The target is the tryptophan synthase alpha chain (trpA) from Haloarcula marismortui.

Target sequence: MGLERAFADEPAFVPYLAAGDPNYEASLEYVEALARGGADVIELGLPFSEPIAEGKTIQNAIVRSLEAGMTPDRFFQFVEDLDVDVPLVCMTYYNLIYQYGEGDSESRSDSENASGETASQGPRPFVEKAAAVGIEGLVVPDLPGEEAGPLRTACDEFDLDLVFIVAPTTKGDRLERMLEQVSGYVYVQARLGVTGAREDVDDATEDSLARLSDWDVPKAVGFGIKTGAHAERIVSAGADGIIVGSALVDIVAEGHENGDSTDAVADRLEAKARELKEGALRGAAERPQPERT

Starting nanobody, numbered sequentially: EVQLVESGGGLVQAGGSLRLSCAASGFTFSDYAVGWYRQAPGKQRVVVAVITSGGSTKYSNSVKGRFTISRDNAKNTVYLQMNSLKPEDTAVYYCARTHYGDYFPLFDHWGQGTQVTVSS

In silico complex, binder last:
Amino acid sequence: MGLERAFADEPAFVPYLAAGDPNYEASLEYVEALARGGADVIELGLPFSEPIAEGKTIQNAIVRSLEAGMTPDRFFQFVEDLDVDVPLVCMTYYNLIYQYGEGDSESRSDSENASGETASQGPRPFVEKAAAVGIEGLVVPDLPGEEAGPLRTACDEFDLDLVFIVAPTTKGDRLERMLEQVSGYVYVQARLGVTGAREDVDDATEDSLARLSDWDVPKAVGFGIKTGAHAERIVSAGADGIIVGSALVDIVAEGHENGDSTDAVADRLEAKARELKEGALRGAAERPQPERT
Amino acid sequence: EVQLVESGGGLVQAGGSLRLSCAASGFTFSDYAVGWYRQAPGKQRVVVAVITSGGSTKYSNSVKGRFTISRDNAKNTVYLQMNSLKPEDTAVYYCARTHYGDYFPLFDHWGQGTQVTVSS
Repeated sequence: MGLERAFADEPAFVPYLAAGDPNYEASLEYVEALARGGADVIELGLPFSEPIAEGKTIQNAIVRSLEAGMTPDRFFQFVEDLDVDVPLVCMTYYNLIYQYGEGDSESRSDSENASGETASQGPRPFVEKAAAVGIEGLVVPDLPGEEAGPLRTACDEFDLDLVFIVAPTTKGDRLERMLEQVSGYVYVQARLGVTGAREDVDDATEDSLARLSDWDVPKAVGFGIKTGAHAERIVSAGADGIIVGSALVDIVAEGHENGDSTDAVADRLEAKARELKEGALRGAAERPQPERT
Repeated sequence: EVQLVESGGGLVQAGGSLRLSCAASGFTFSDYAVGWYRQAPGKQRVVVAVITSGGSTKYSNSVKGRFTISRDNAKNTVYLQMNSLKPEDTAVYYCARTHYGDYFPLFDHWGQGTQVTVSS
């Protein structure tokens, strides 16, 4: 059973951190603190060299990690060094996945054709390595569903879930084609053009959840969540889980700026994780229960 | 309904210039960030430049100082002015609409692309 098992018995809490922020050793402790706090799946951002499309909070996290020496190979070692029992998901961009298989370290894939060209292995080497170290799923925000076939094939071969993101504007045949390729869970992104928390579920989020209500895949909402009360409202509105990134990355950033000890930041992350998970559980308890015989 | 249509590509000699346009329709254009991406032969699509709804711009290191992204919200159009072109700029150029989500942008709609070929 893939990542959907994390949603089976109760609402899932899915935190995100950039791997290696602010450094390798502290980041291990922070990810482990989120697991202690009640994470059901942890999304690890694999930093890449030009984070120009991200918002400021995440850009700065990626830069801190890269300046501390994070690389794809260090990321895979980081995953092996983690002491957690929950599923791990890698979030990164398709170019990094593809280049991992085309680098100068790819001597074992040298196959000749009549023209002397070296055949590309595509995303397969990255997916194989991710599976080998224990990654159970991928999130690839810049990969259109129409172009996901090679990655889907590699993920199927190595038993990794491929998590797709649904926006408020993802509708009709495009939504159906995307959902035919998704596995694990669906990342529902509901805010338009602005990051941040709101106190109520907005119309766009409700519309996205309604459009997905006939589909069996778990729905996790991934924006605007900073508190247990936010988590409660989103799950009570029908989400099967919550995905929280910037609020946790802000805790790491603030601790780094203030010179706080790793233990102090880890304690704050654990406490925030617990608050969020408990909020999600309250939200589930507010939904109508099936009548028993 | 959501459409992004790129234009302005073509063949140009190294050192030359081109201006790409991306015409948008079917959504409230001024609410979204828009990015230009490119896919070189045998490579995958990579970010070139991004412009936010508020007009802030960011560039990949490979194009910084040579390329300029801009937008005209009255015309629902984003532009990429490409100067001092090099053979390695040869690619299909795509525009993409993005949201800033909680911790990453979502690229939920892409144009069909426009070919830029830079001869040496």

All structures and binding effects here are computed predictions, not experimental measurements.

The first mutant changes Asp31 to Ser and Phe107 to Arg, and is predicted to be neutral. In CDR3, Phe107 rests against the target's Ala53, Pro141 and Asp142, whereas Arg forms a salt bridge with Asp142 and a backbone hydrogen bond with Pro141. These polar gains may simply offset the lost aromatic packing. Ser31 only grazes the target, and the starting design remains the current lead.

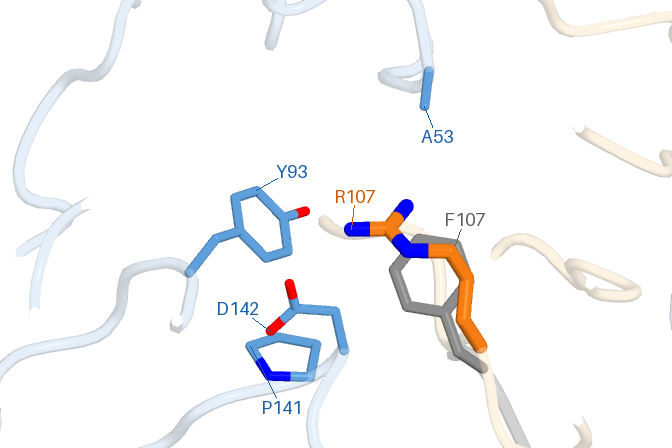
Phe107 to Arg, with the old side chain in gray, the new one in orange, and target Ala53, Tyr93, Pro141 and Asp142 in blue. Each close-up shows one of several predicted models, with close polar atoms joined by dashes; only those that persist from model to model count as bonds in the text.

With Lys58 to Leu and Phe104 to Ile, predicted affinity falls. In CDR2, Leu58 cannot make the lysine's hydrogen bond to target Gln59, and its packing moves from Ile52 to Pro51. Ile104 keeps the ring's target partners, Met91, Pro141, Ile165 and Tyr187, but may fill the space less well. Either mutation could be responsible.

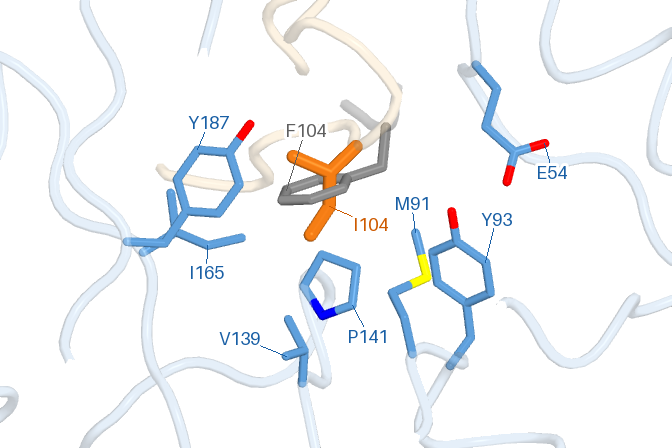
Phe104 to Ile among target Met91, Pro141, Ile165 and Tyr187.

Combining Tyr32 to Asn, Lys58 to Tyr and His99 to Tyr is predicted to be deleterious. Binder positions 32 and 99 both lose contact with target Leu192, with Tyr99 settling against Ala167 and Pro168 instead. Tyr58 trades the hydrogen bond to target Gln59 for one to the Glu54 backbone. The individual effects cannot be separated here.

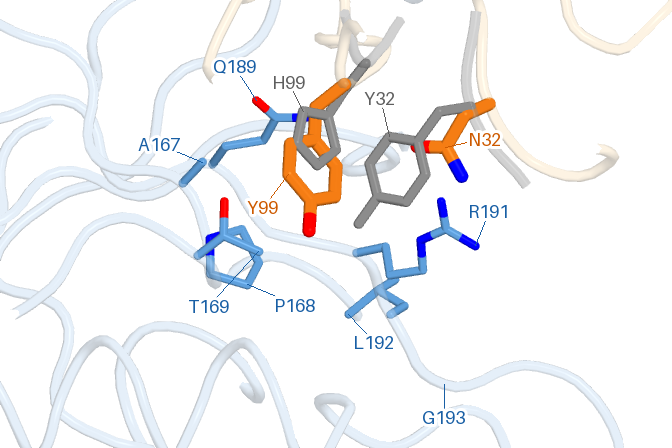
His99 to Tyr and Tyr32 to Asn, with target Ala167, Pro168 and Leu192.

For His99 to Tyr paired with Pro105 to Thr, predicted affinity rises. Pro105 only packs against target Ala53, Glu54 and Tyr93, while Thr hydrogen-bonds to each, through its side chain or backbone. Threonine offers a hydroxyl and a backbone NH that proline lacks, which plausibly suits these polar partners. Tyr99, lying against target Ala167 and Gln189 in place of Leu192, may also contribute. This mutant becomes the current lead.

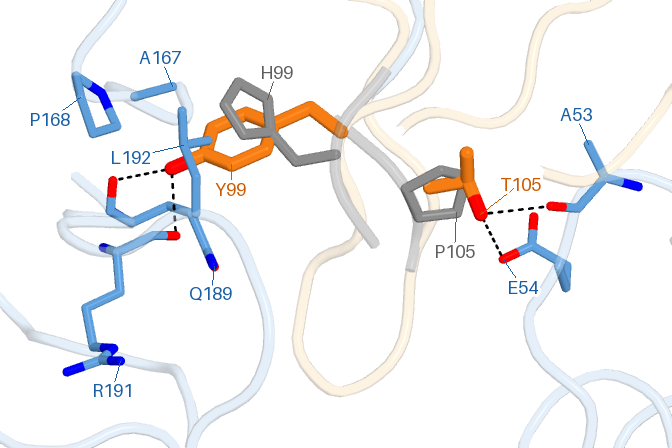
Pro105 to Thr and His99 to Tyr, with target Ala53, Glu54, Ala167 and Gln189.

Next come Tyr32 to Asn and Leu106 to Tyr, and predicted affinity decreases. Tyr106 retains the leucine's contacts with target Pro141 and Ile165 and adds a hydrogen bond to the Ala167 backbone, while binder position 32 stays peripheral. Elsewhere, the binder's Val50, Lys58 and Tyr99 lose some packing, so accommodating the larger ring may disturb the wider fit.

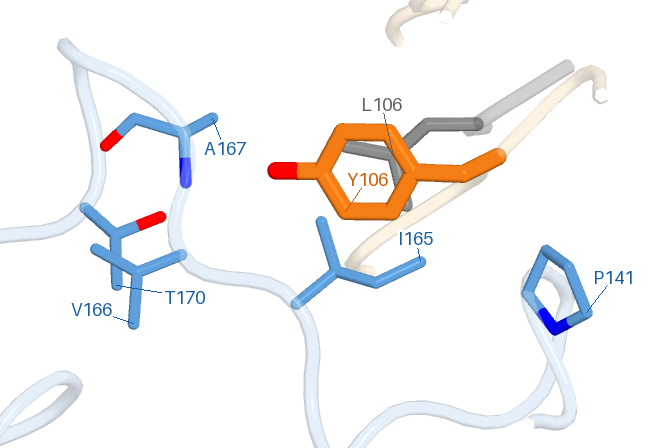
Leu106 to Tyr beside target Pro141, Ile165 and Ala167.

A CDR1 mutant carrying Phe27 to Ser, Tyr32 to Asn and Val34 to Met lowers predicted affinity. Of the original residues only Tyr32 even brushes the target, and none of the replacements makes a lasting contact. Binder Val47, Val50 and Lys58 lose packing at target Ile52 and Ala53, suggesting an indirect effect on how the nanobody sits.

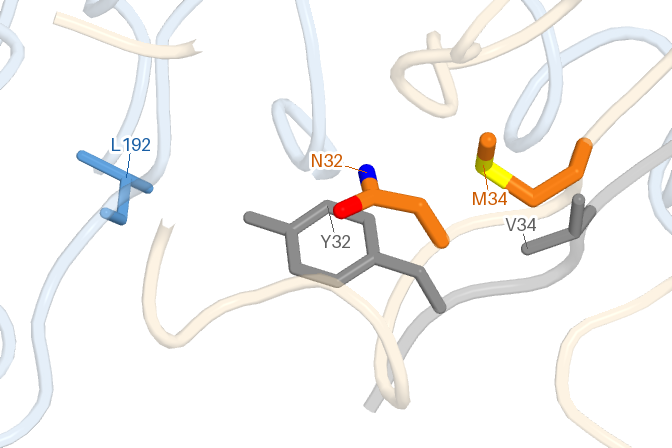
Tyr32 to Asn and Val34 to Met, with target Leu192.

Tyr32 to Asn on its own is predicted to be beneficial, and it joins the current lead. The faint contact with target Leu192 disappears, binder Val46 regains contact with target Asn95, and binder Tyr99 leaves Gln189, none of which clearly explains the gain. The result does suggest that the previous two mutants suffer from their accompanying mutations: Leu106 to Tyr in one, and Phe27 to Ser, Val34 to Met or both in the other.

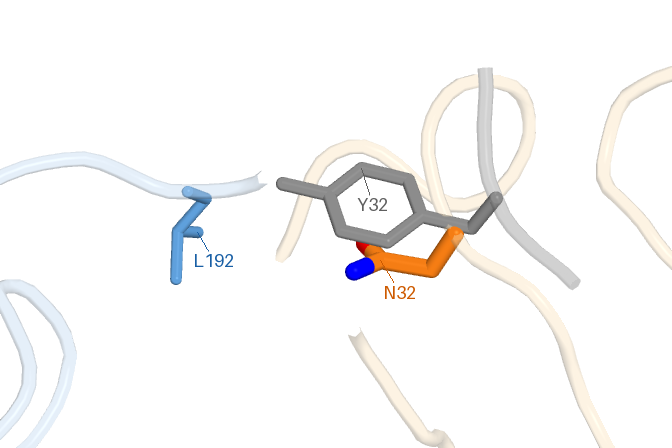
Tyr32 to Asn near target Leu192.

Adding Phe27 to Ser and Ala33 to His leaves predicted affinity essentially unchanged, and the pair is not kept. Neither position steadily touches the target before or after. In the framework, Gln44 gains hydrogen bonds to the backbone of target Asn95 and Tyr98 but loses packing against Tyr94.

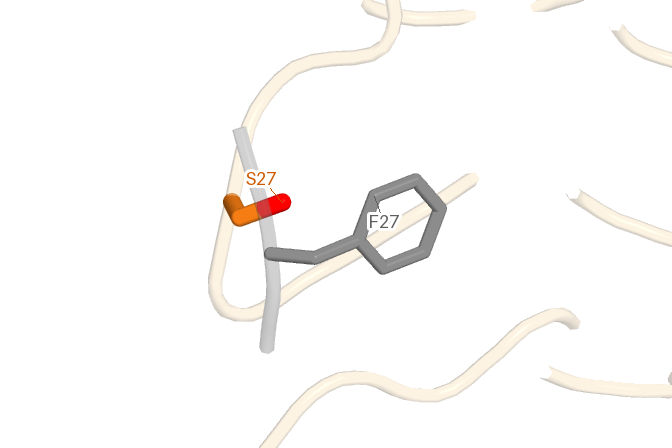
Phe27 to Ser, with no target residue close enough to draw.

Phe107 to Tyr with His109 to Tyr is predicted to be neutral, so the current lead stands. Tyr107 preserves the ring's packing against target Tyr93 and Asp142 but loses the backbone hydrogen bond to Pro141. Tyr109, like the histidine, only skims the target near Arg174, which may leave it little to contribute.

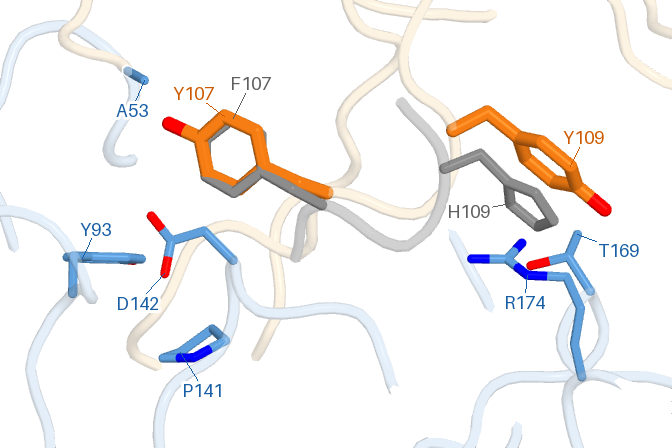
Phe107 to Tyr and His109 to Tyr, with target Tyr93, Pro141, Asp142 and Arg174.

With Leu106 to His alone, predicted affinity falls. Leucine lies against the nonpolar Pro141 and Ile165 of the target. Histidine keeps Ile165, reaches Gln189 and hydrogen-bonds to the Pro141 backbone, but binder Tyr100 loses its packing against target Glu54 and Gly55. Both His and Tyr add a hydrogen bond here yet fare worse, which suggests this spot prefers an aliphatic side chain to a polar ring.

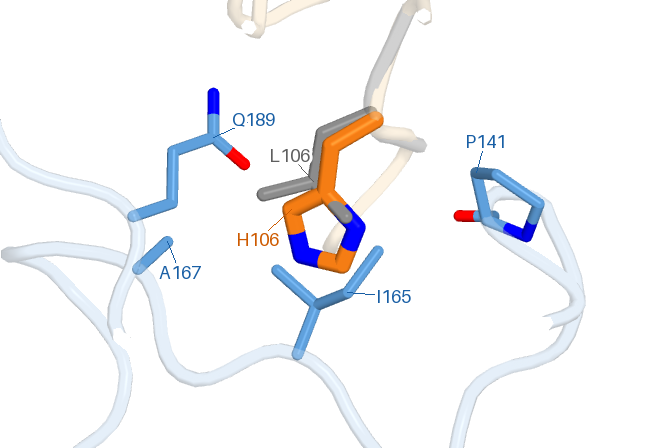
Leu106 to His among target Pro141, Ile165, Ala167 and Gln189.

Val34 to Met by itself is predicted to be slightly deleterious. Neither residue makes a stable contact with the target. This position usually points into the nanobody core, so a longer side chain might nudge the loops, consistent with binder Tyr99 and Tyr100 losing contact with target Leu192 and Glu54, respectively.

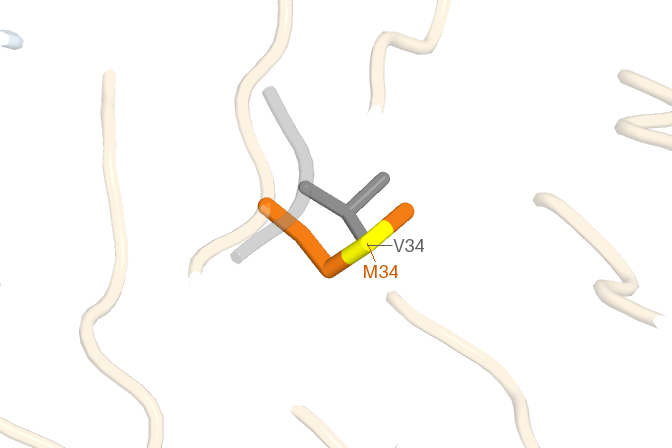
Val34 to Met, with no target residue near enough to show.

For Lys58 to His, Gly101 to Asn and Asp108 to Ser together, predicted affinity decreases sharply. The mutant cannot be placed reliably on the target, so its contacts are unknown. In the current lead, Lys58 and Asp108 hydrogen-bond to target Gln59 and Thr169, and Gly101 sits near Gln189. Losing those bonds or crowding the glycine's space could each be costly.

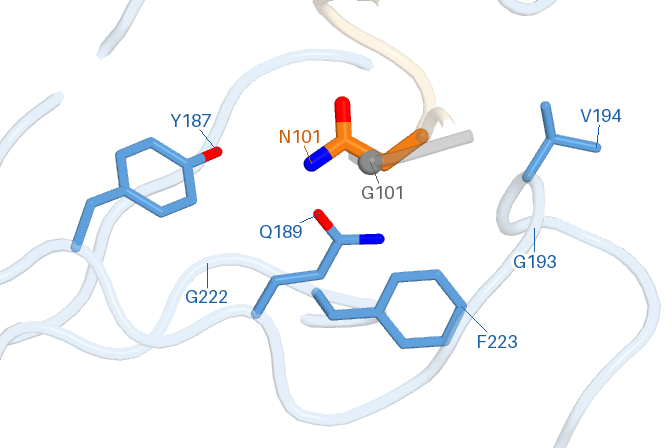
Gly101 to Asn, with target Tyr187, Gln189, Gly222 and Phe223.

With Phe27 to Leu, Ala33 to His and Phe107 to Tyr, predicted affinity increases, and all three enter the current lead. Leu27 and His33 make no persistent target contact, and Tyr107 again lies against target Tyr93 and Asp142 without the Pro141 hydrogen bond. Binder Leu106 shifts from target Ile165 to Ala167, and Asp108 adds packing against target Thr169. Since His33 and Tyr107 each appear in neutral mutants, Leu27 or the combination may matter, but the contacts offer no clear explanation.

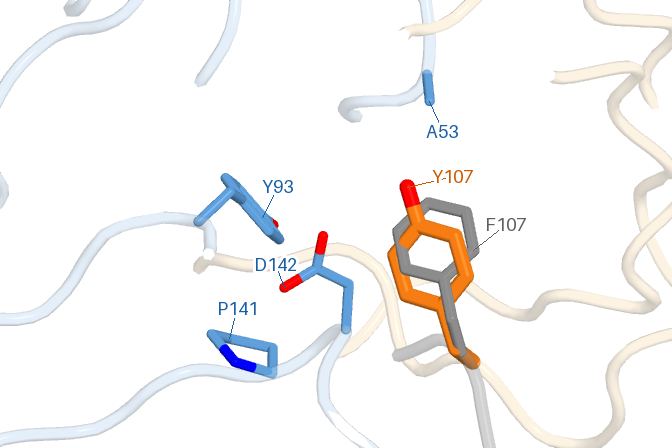
Phe107 to Tyr beside target Ala53, Tyr93, Pro141 and Asp142.

Changing Asp102 to Met, Phe104 to Lys and Asp108 to Gln is predicted to be strongly deleterious. No trustworthy bound arrangement emerges, leaving only the old contacts as a guide. Met cannot reproduce the hydrogen bonds from Asp102 to target Gly245 and Ser246, and Lys would bring a charge into the hydrophobic patch at Pro141, Ile165 and Tyr187. Gln108 may also upset the bond to target Thr169, so no single mutation can be blamed.

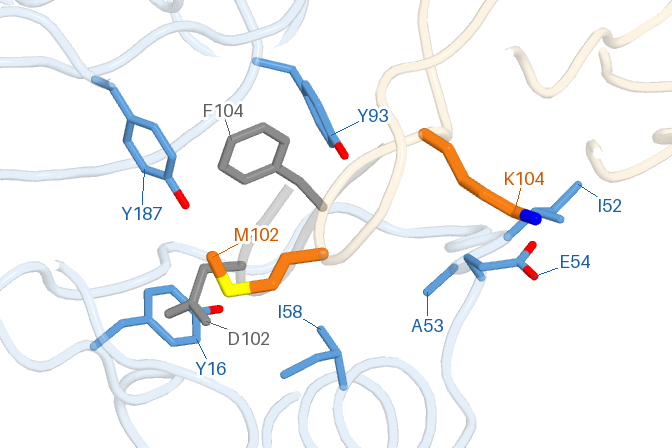
Asp102 to Met and Phe104 to Lys, with the old binder overlaid on the new pose and target Tyr16, Glu54, Tyr93 and Tyr187 shown.

The best design overall carries Phe27 to Leu, Tyr32 to Asn, Ala33 to His, His99 to Tyr, Pro105 to Thr and Phe107 to Tyr, and its predicted affinity is far above that of the start.

Final sequence: EVQLVESGGGLVQAGGSLRLSCAASGLTFSDNHVGWYRQAPGKQRVVVAVITSGGSTKYSNSVKGRFTISRDNAKNTVYLQMNSLKPEDTAVYYCARTYYGDYFTLYDHWGQGTQVTVSS

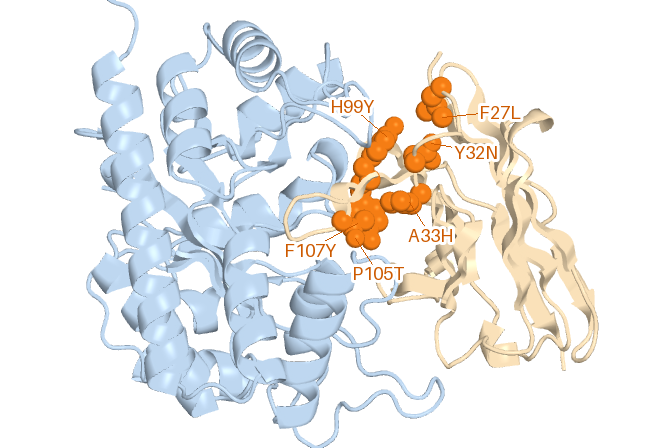
The final complex, with the target in pale blue, the binder in pale orange and the side chains that differ from the start as orange spheres.

Against this target, the predictions favor an interface carried by CDR3. Its aromatic center is Tyr103, which nestles among target Tyr16, Ile58, Met91, Tyr187 and Ile243 and hydrogen-bonds to Glu43, together with Phe104 against target Pro141, Ile165 and Tyr187. Around it they favor short hydrogen-bonding residues: Asp102 for target Gly245 and Ser246, Thr105 for Ala53, Glu54 and Tyr93, and Asp108 for Thr169. Binder position 106 does best as Leu, Tyr99 fits against target Leu192, and position 107 tolerates Phe, Tyr or Arg in the combinations tried.

Outside CDR3, the favored design keeps Lys58 bonded to target Gln59, Val47 and Val50 against Ile52, and framework salt bridges from Lys43 and Arg45 to target Glu102 and Glu147. CDR1 seems to act indirectly, with Asn preferred to Tyr at 32. The predictions argue against polar rings at binder position 106, mildly against Met at 34, and against combinations that replace Lys58, Gly101, Asp102, Phe104 or Asp108, although none of those five is tested alone.